# Mutating a nanobody against an MTH1187 family thiamine-binding protein

Bacterial target: MKVTGMVSITPIGVGMSLSDYIATCVRVLQESGLQCQLHAHGTNVEGDWENLCFALYRCFESLQQQNVRRISLWLKVEMRSDREPSLEAAVRSVEAKLRSEDSL

Starting nanobody: EVQLVESGGGLVQPGGSLRLSCAASGFTIDDYLMSWVRQAPGKGLEWVSYIFVKIGMINYADSVKGRFTISRDNSKNTLYLQMNSLRAEDTASYYCARSPYNVYDYDVWGQGTLVTVSS

The two are predicted to dock like this:
Amino acid sequence: MKVTGMVSITPIGVGMSLSDYIATCVRVLQESGLQCQLHAHGTNVEGDWENLCFALYRCFESLQQQNVRRISLWLKVEMRSDREPSLEAAVRSVEAKLRSEDSL
Amino acid sequence: EVQLVESGGGLVQPGGSLRLSCAASGFTIDDYLMSWVRQAPGKGLEWVSYIFVKIGMINYADSVKGRFTISRDNSKNTLYLQMNSLRAEDTASYYCARSPYNVYDYDVWGQGTLVTVSS
């Protein structure tokens, strides 16, 4: 089943520099065939739910192999049964409403 | 060297049972998502089942749900497929396969074992 979501993975106890660890996780998500959009607070994902689950496990395993001993994961996931979910379509829908209001 | 070797195929009557085995070498089977995939004579590949025990992921194709059971024994590094209530349409070569990155992309395959369901 196809989902959209947002993933925020935070290694804890690794000092001030997180970008190498976050890059590891973004690569794992991309390797899993997920569409990814990195942003300041996390990574938006779009793709197969089972692939997302498998990828998140691989993120934990990869971080543990880099000696990360505590990991915080935040995940928002959305599925809908009436049509295929899309990050782009969700954004475009809101933008269209904003443009319609401005035109008035 | 990474290898998968299937066994346990053969001729069975409709309604019968078989258990397929897949012995893995060069890696630990529980560390990967493992699948059974079949190919009927003259047909394309059809996914049958997968298992990834680390997060409890198990699933089956609709055509085999309730009849087939995937399992593994980590101490023997072996994947299994228990096939019950076999039907003529289950006739195929059965392959085990390993997924490194996503559920339906495979990097290691076995040679296959033939299952023939015929009276």

The site is helical, with a hydrophobic patch (target Cys53, Phe54 and Tyr57) and polar surroundings (target Glu31, Ser32, Glu50, Asn51 and Arg58). Nanobody Leu33 in CDR1 and Phe52, Lys54 and Ile55 in CDR2 cover the patch. Met57 lies against target Glu50, and CDR3 residues 101 to 103 meet the polar side. Numbering is sequential along each chain, with no antibody scheme applied.

However believable they look, the structures and binding effects here are computed, not measured. Each mutant is built on the running best and compared with it.

## Y50W, Y101D, N102D

This mutant is expected to reduce affinity sharply, and it has no reliable pose. In the starting design, Tyr101 packs on target Glu31 and Arg58, Asn102 rests on target Ser32, and Tyr50 only grazes target Glu50. Adjacent aspartates may be repelled by Glu31, though the bulkier Trp50 could also contribute.

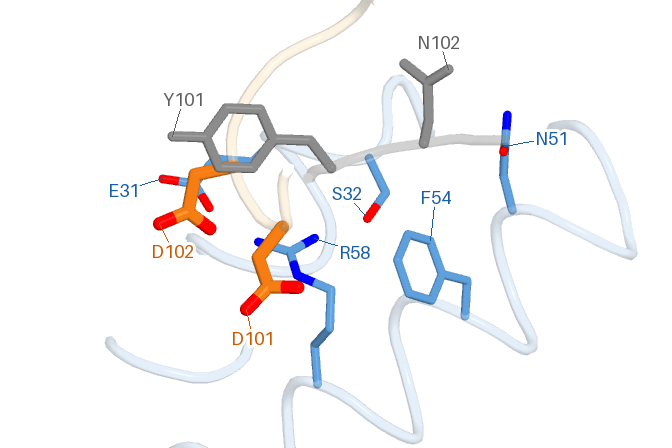
Y101D and N102D laid onto the earlier pose near target Glu31, Ser32 and Arg58, with old side chains gray, new ones orange and target residues blue. Only one of the repeated predictions is pictured each time, with dashes for its possible hydrogen bonds; the description keeps to bonds found in a majority of the models.

## L33Y, I55V, Y101H

Together these mutations are predicted to be very damaging. No convincing complex emerges, so any explanation is inference. Tyrosine may crowd the place where Leu33 meets target Phe54, valine shortens the reach of Ile55 toward target Cys53 and Tyr57, and histidine offers target Arg58 a smaller ring.

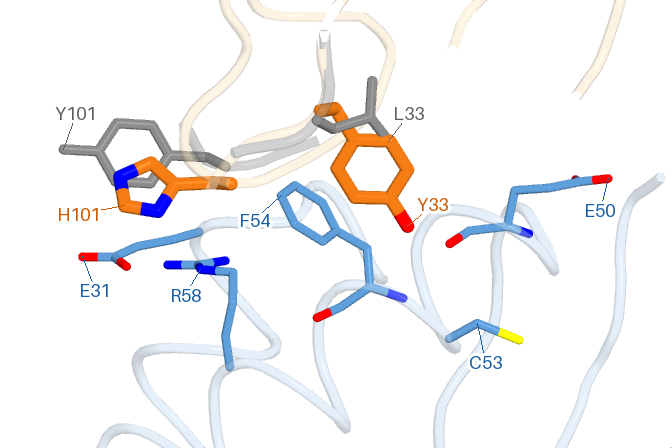
Y101H and L33Y laid onto the earlier pose, with target Glu31, Phe54 and Arg58.

## F52L, I55L, N102G

A large loss of affinity is expected, and the pose is uncertain. Phe52 and Ile55 share target Tyr57, so the mutant reshapes both partners of that ring at once. Glycine also removes the side chain lying on target Ser32 and may loosen CDR3.

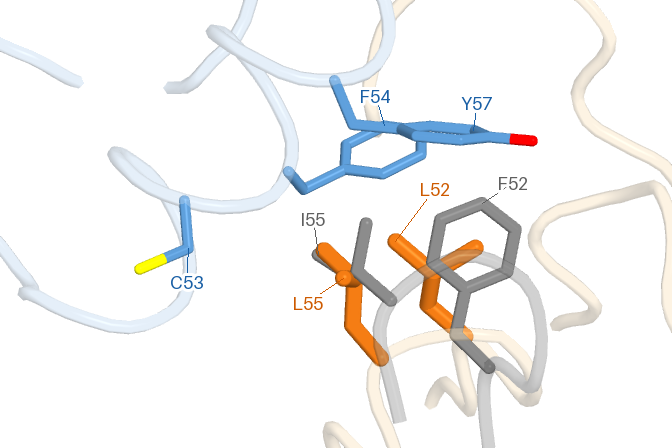
I55L and F52L beside target Cys53, Phe54 and Tyr57.

## M57F, Y101G

The pair is predicted to be damaging, with no dependable pose. A rigid ring replaces the flexible methionine against target Glu50, while glycine may leave the backbone at 101 too mobile to hold its hydrogen bonds to target Ser32 and Arg58.

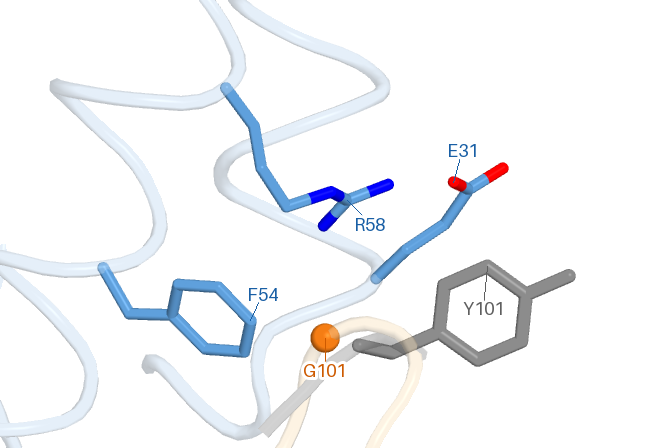
Y101G with target Glu31, Phe54 and Arg58.

## Y50F, K54R, Y101S

This combination is expected to enhance affinity and becomes the running best. Phe50 packs on target Glu50, which tyrosine only brushed, and Arg54 lies on target Tyr57 as lysine did. Ser101 gives up the contacts with target Glu31 and Arg58 but keeps its backbone hydrogen bond to Ser32.

Nanobody Asn102 also gains a hydrogen bond to target Asn51. The smaller residue at 101 may let CDR3 settle differently, although no mutation is tested alone.

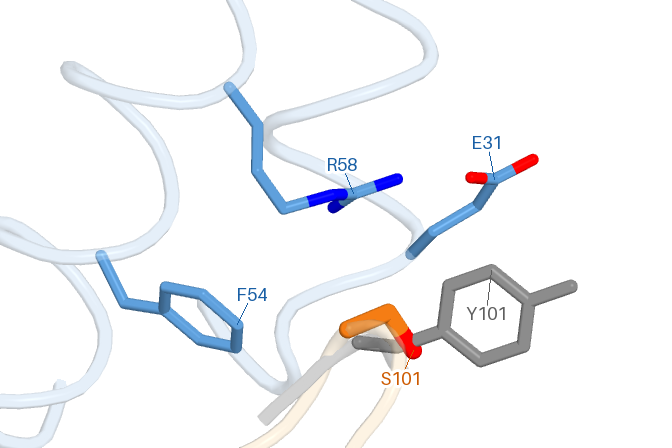
Y101S with target Glu31, Phe54 and Arg58.

## F50Y, R54Y, N102D

These mutations are predicted to be severely damaging and yield no credible pose. Position 50 regains its hydroxyl, and a neutral ring replaces the cation on target Tyr57. Asp102 cannot donate a side-chain hydrogen bond to target Asn51 as asparagine could, and it brings negative charge to an acidic area.

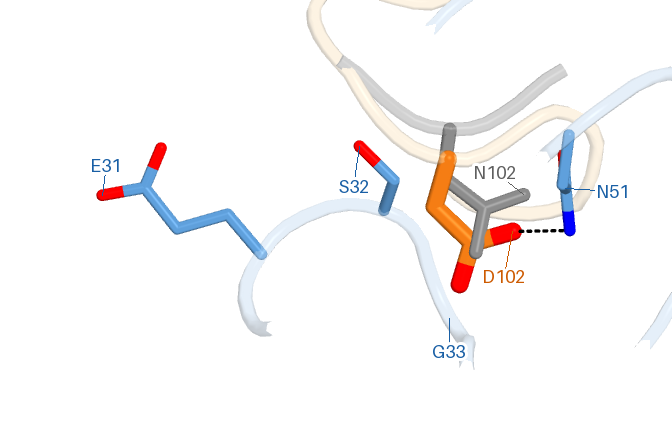
N102D among target Glu31, Ser32 and Asn51.

## S99D, S101T, V103F

Affinity is expected to fall steeply, and the mutant cannot be placed reliably. Ser99 sits at the edge of target Phe54, an unpromising spot for a carboxylate. Branching at 101 or a large ring at 103 could disturb the backbone hydrogen bonds to target Ser32 and Asn51.

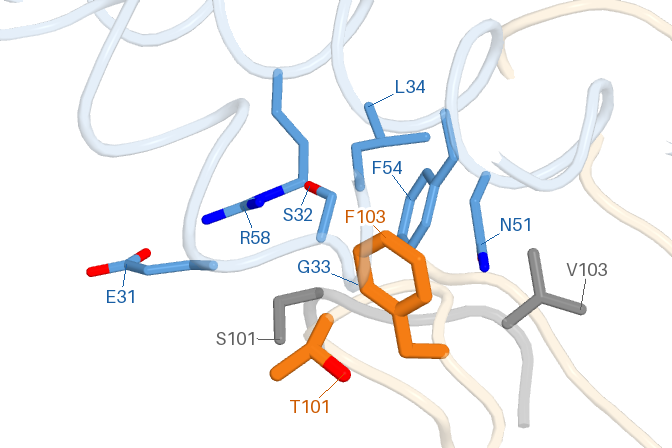
V103F and S101T laid onto the earlier pose near target Ser32, Asn51 and Phe54.

## I55L, S101Y, N102S

This mutant is expected to reduce affinity. Leu55 keeps target Cys53 and Tyr57, Tyr101 packs on target Val28, Glu31 and Arg58, and Ser102 hydrogen-bonds to the backbone of target Ser32. Nanobody Asp31 gains a backbone bond to target Arg58.

However, the bonds from 101 to target Ser32 and from 102 to target Asn51 disappear, and nanobody Val103 leaves target Glu50. The added packing apparently fails to make up for these losses.

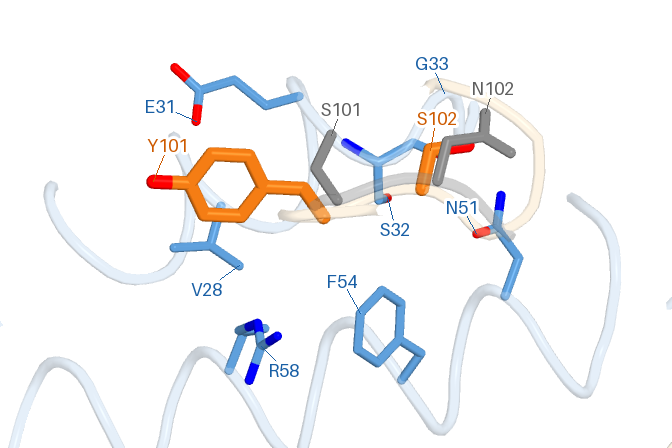
S101Y and N102S with target Val28, Glu31, Ser32 and Arg58.

## N102S, V103K

The double mutation is predicted to be advantageous and is carried forward. Valine packed on target Glu50 and Asn51. Lysine reaches Asp48 on a target strand and forms salt bridges with both Asp48 and Glu50, while keeping the backbone bond to Asn51.

Ser102 stays on target Ser32 but loses asparagine's bond to Asn51. Charge pairing is the likeliest source of the gain, though the two mutations are not separated.

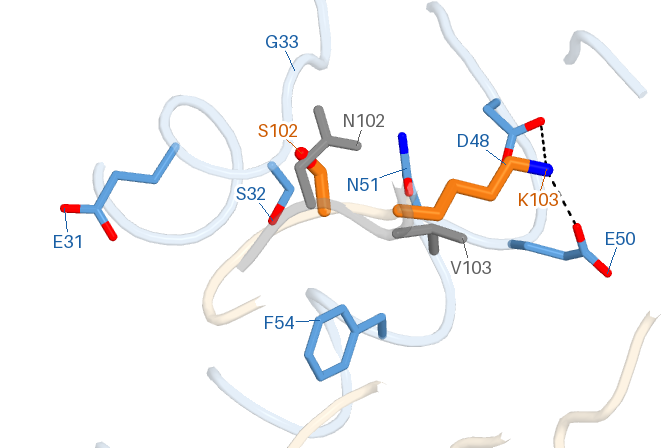
V103K and N102S with target Ser32, Asp48, Glu50 and Asn51.

## S99N, S101T, S102D

This set is expected to reduce affinity greatly, leaving no trustworthy pose. Ser101 now packs on target Glu31 and bonds to Ser32, which Ser102 also touches. Thr101 and Asp102 both appeared in earlier large losses, suggesting that branching or negative charge fits poorly here. Asn99 also adds bulk near target Phe54.

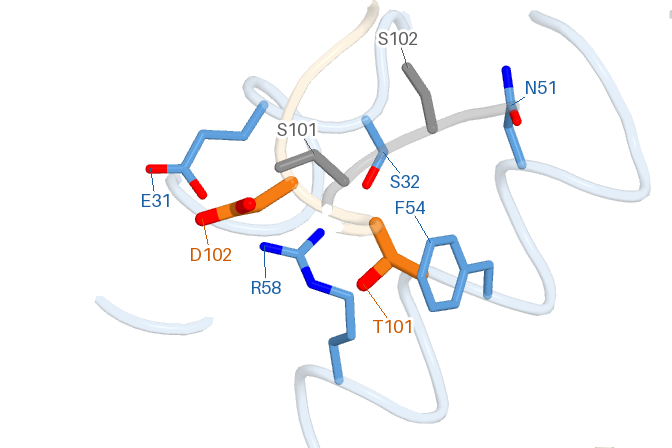
S101T and S102D laid onto the earlier pose beside target Glu31, Ser32 and Asn51.

## F52L, S102G, K103P

The prediction is highly damaging, with the pose unresolved. Proline has neither the charge to pair with target Asp48 and Glu50 nor a backbone NH to offer Asn51. Gly102 strips a side chain from target Ser32, and Leu52 presents less surface to target Phe54 and Tyr57.

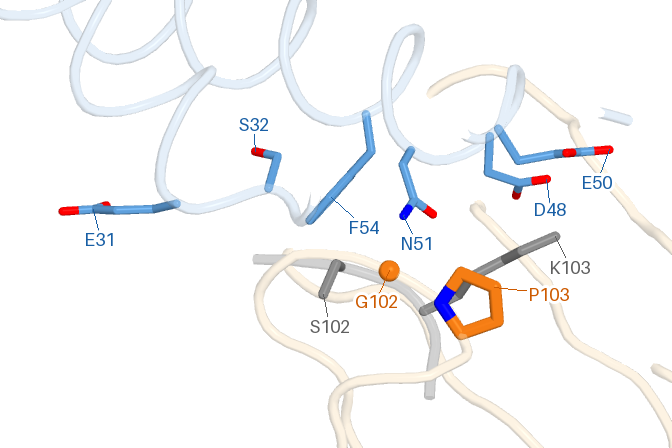
K103P and S102G facing target Ser32, Asp48, Glu50 and Asn51.

## F52L, P100K, Y104R

These mutations are expected to enhance affinity, giving a new running best. Leu52 keeps target Phe54 and Tyr57, so an aromatic ring is not essential there. Lys100 preserves proline's backbone bond to target Arg58, and position 104 makes no lasting contact before or after.

Nanobody Asp31 gains a backbone bond to target Tyr57, and Ser99 now packs on target Phe54. Added positive charge may suit the acidic surroundings, or removing proline may relax CDR3. The contacts do not settle which mutation helps.

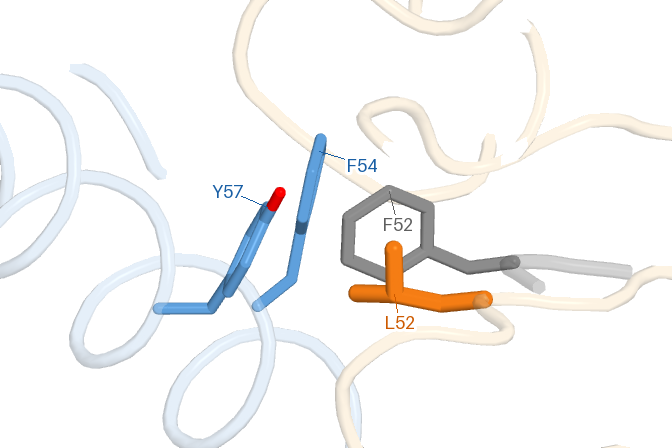
F52L against target Phe54 and Tyr57.

## L33V, F50L, I55L

A major drop in affinity is expected, and no pose is well supported. All three replacements are hydrophobic, but Val33 has less reach toward target Phe54, Leu50 offers less surface to target Glu50, and Leu55 branches differently against target Cys53 and Tyr57. Shape probably matters as well as hydrophobicity.

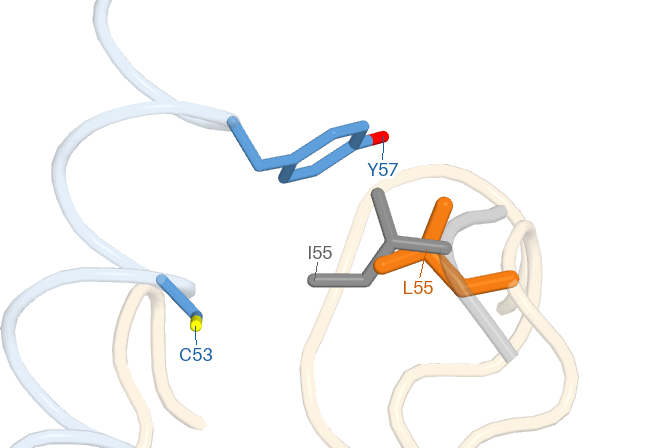
I55L laid onto the earlier pose beside target Cys53 and Tyr57.

## F50K, S101R

This pair is predicted to be strongly damaging and gives no reliable complex. Lysine might seem suited to target Glu50, but it sacrifices the ring that packs there. Arg101 puts a long cation near target Arg58, to which the Ser101 backbone now bonds. Positive charge apparently needs the right position.

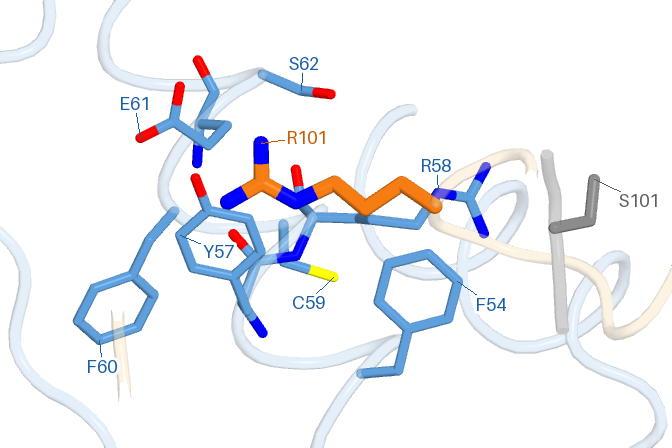
S101R laid onto the earlier pose near target Phe54, Arg58 and Glu61.

## D31Y, L52E, S99A

The mutant is expected to reduce affinity drastically, with no clear pose. Tyr31 removes a like-charge pairing between nanobody Asp31 and target Glu61, but any benefit is hidden. Glu52 is a plausible culprit because it places a carboxylate against target Phe54 and Tyr57. Ala99 also alters a Phe54 contact.

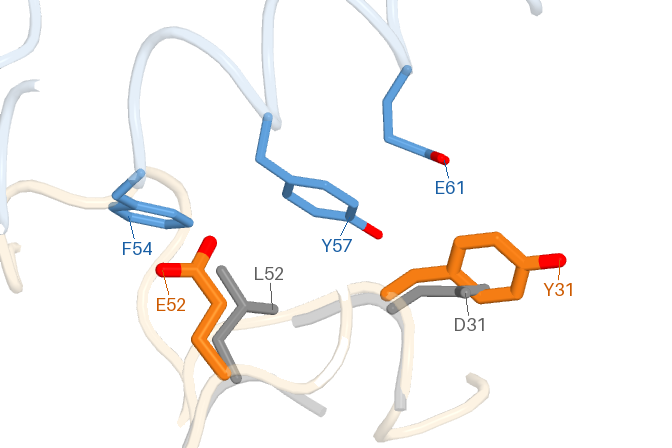
D31Y and L52E laid onto the earlier pose with target Phe54, Tyr57 and Glu61.

## I55L, S102G, K103P

These changes are predicted to be very damaging, and placement is again uncertain. Gly102 and Pro103 fare as badly with Leu55 as they did with Leu52. That points toward the shared CDR3 changes, which remove the side chain on target Ser32 and the salt bridges to target Asp48 and Glu50.

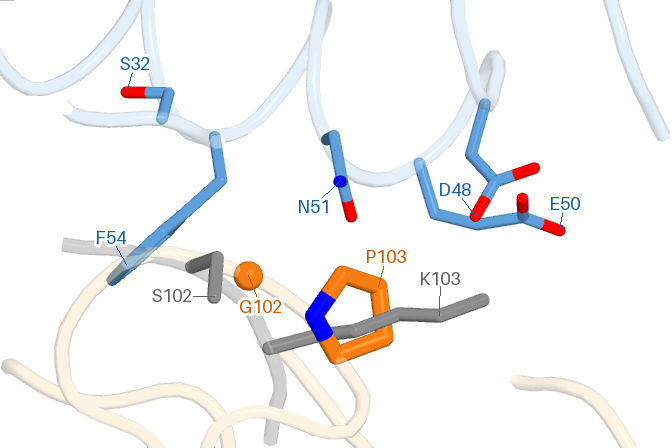
K103P and S102G with target Ser32, Asp48, Glu50 and Asn51.

## S101W, S102Y, K103R

Much weaker affinity is expected, without a believable pose. Large aromatics replace the serines lying against target Glu31 and Ser32 and may crowd the loop. Arg103 retains the charge facing target Asp48 and Glu50, but cannot be judged apart from its neighbours.

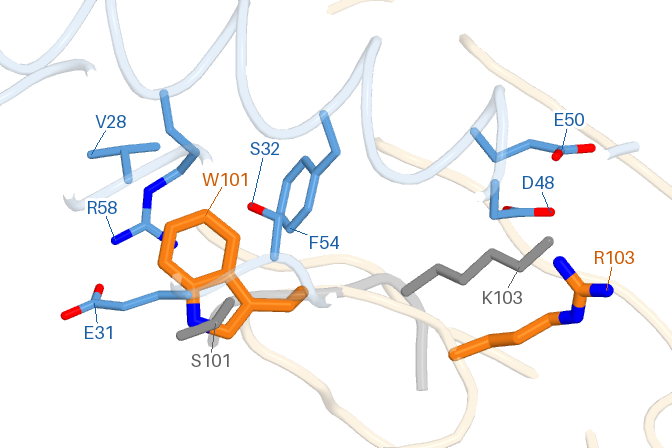
S101W and K103R with target Glu31, Asp48, Glu50 and Arg58.

## F50Y, K103P

This mutant is expected to reduce affinity substantially. Tyr50 adds a hydrogen bond to target Glu50, Pro103 packs on target Glu50, Asn51 and Phe54, and nanobody Met57 reaches Phe54 too. Yet the salt bridges and the backbone bond to Asn51 vanish, and nanobody Ile55 leaves target Cys53. The lost polar contacts probably outweigh the new ones.

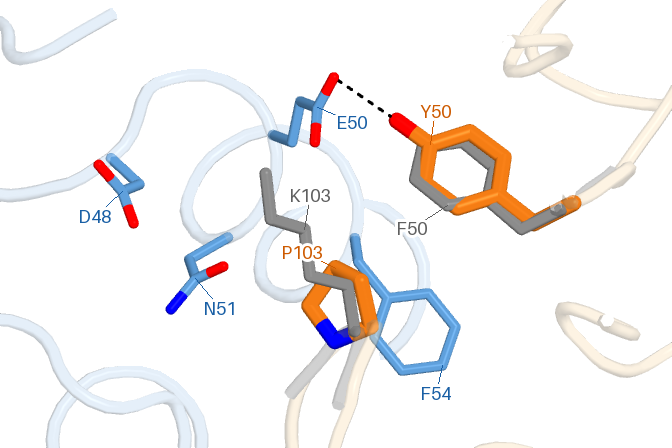
K103P and F50Y with target Asp48, Glu50, Asn51 and Phe54.

## S101G, S102Q

The two mutations are predicted to be damaging. Gly101 keeps the backbone bond to target Ser32 but loses Glu31 and Arg58. Gln102 extends from target Ser32 to Gly33, while nanobody Lys103 stops packing on target Asn51. The loop may sit less snugly than with its serines.

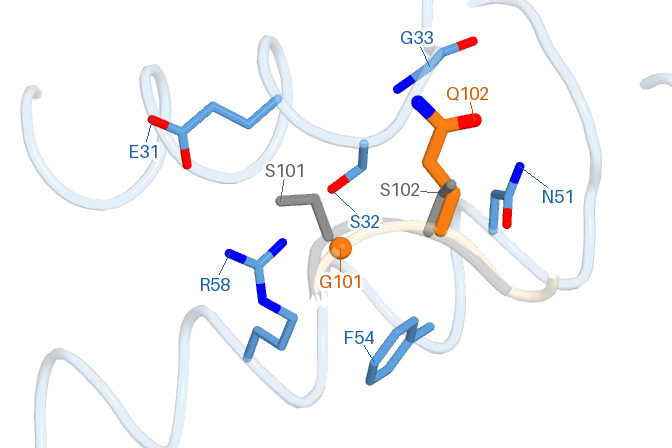
S101G and S102Q with target Glu31, Ser32, Gly33 and Arg58.

## The best design

The best design is the F52L, P100K, Y104R mutant, which also inherits Y50F, K54R, Y101S, N102S and V103K. It is expected to bind far better than the start, although its modelled interface carries only moderate confidence.

Final nanobody: EVQLVESGGGLVQPGGSLRLSCAASGFTIDDYLMSWVRQAPGKGLEWVSFILVRIGMINYADSVKGRFTISRDNSKNTLYLQMNSLRAEDTASYYCARSKSSKRDYDVWGQGTLVTVSS

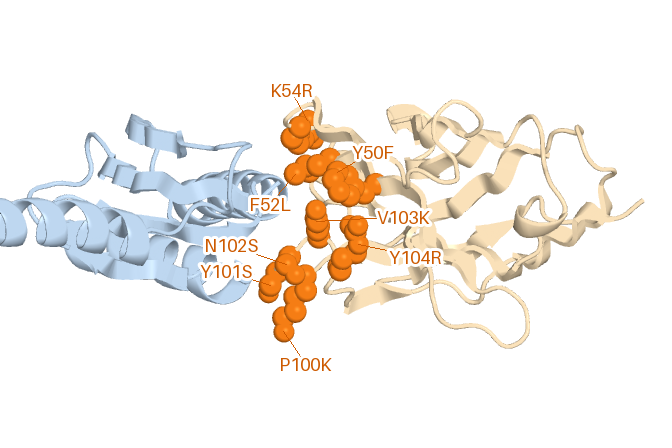
The final complex, with the target pale blue, the nanobody pale orange and side chains that differ from the start as orange spheres.

## What this target wants

The predictions favor well-fitted nonpolar cover for target Cys53, Phe54 and Tyr57, supplied by nanobody Leu33, Leu52 and Ile55, with Arg54 lying on Tyr57. At target Glu50 they favor packing by Phe50 and Met57, accompanied in the final model by a hydrogen bond from nanobody Asn59.

In CDR3, they favor lysine at 103 to pair with target Asp48 and Glu50, and small serines at 101 and 102 against target Glu31 and Ser32. Backbone hydrogen bonds from 100, 101 and 103 hold the loop to target Arg58, Ser32 and Asn51.

They argue against acidic residues at 52, 99, 101 and 102, glycine or added bulk in place of those serines, proline at 103, and replacing Leu33 or Ile55. Because every mutant combines several changes, these preferences remain inferences from combinations.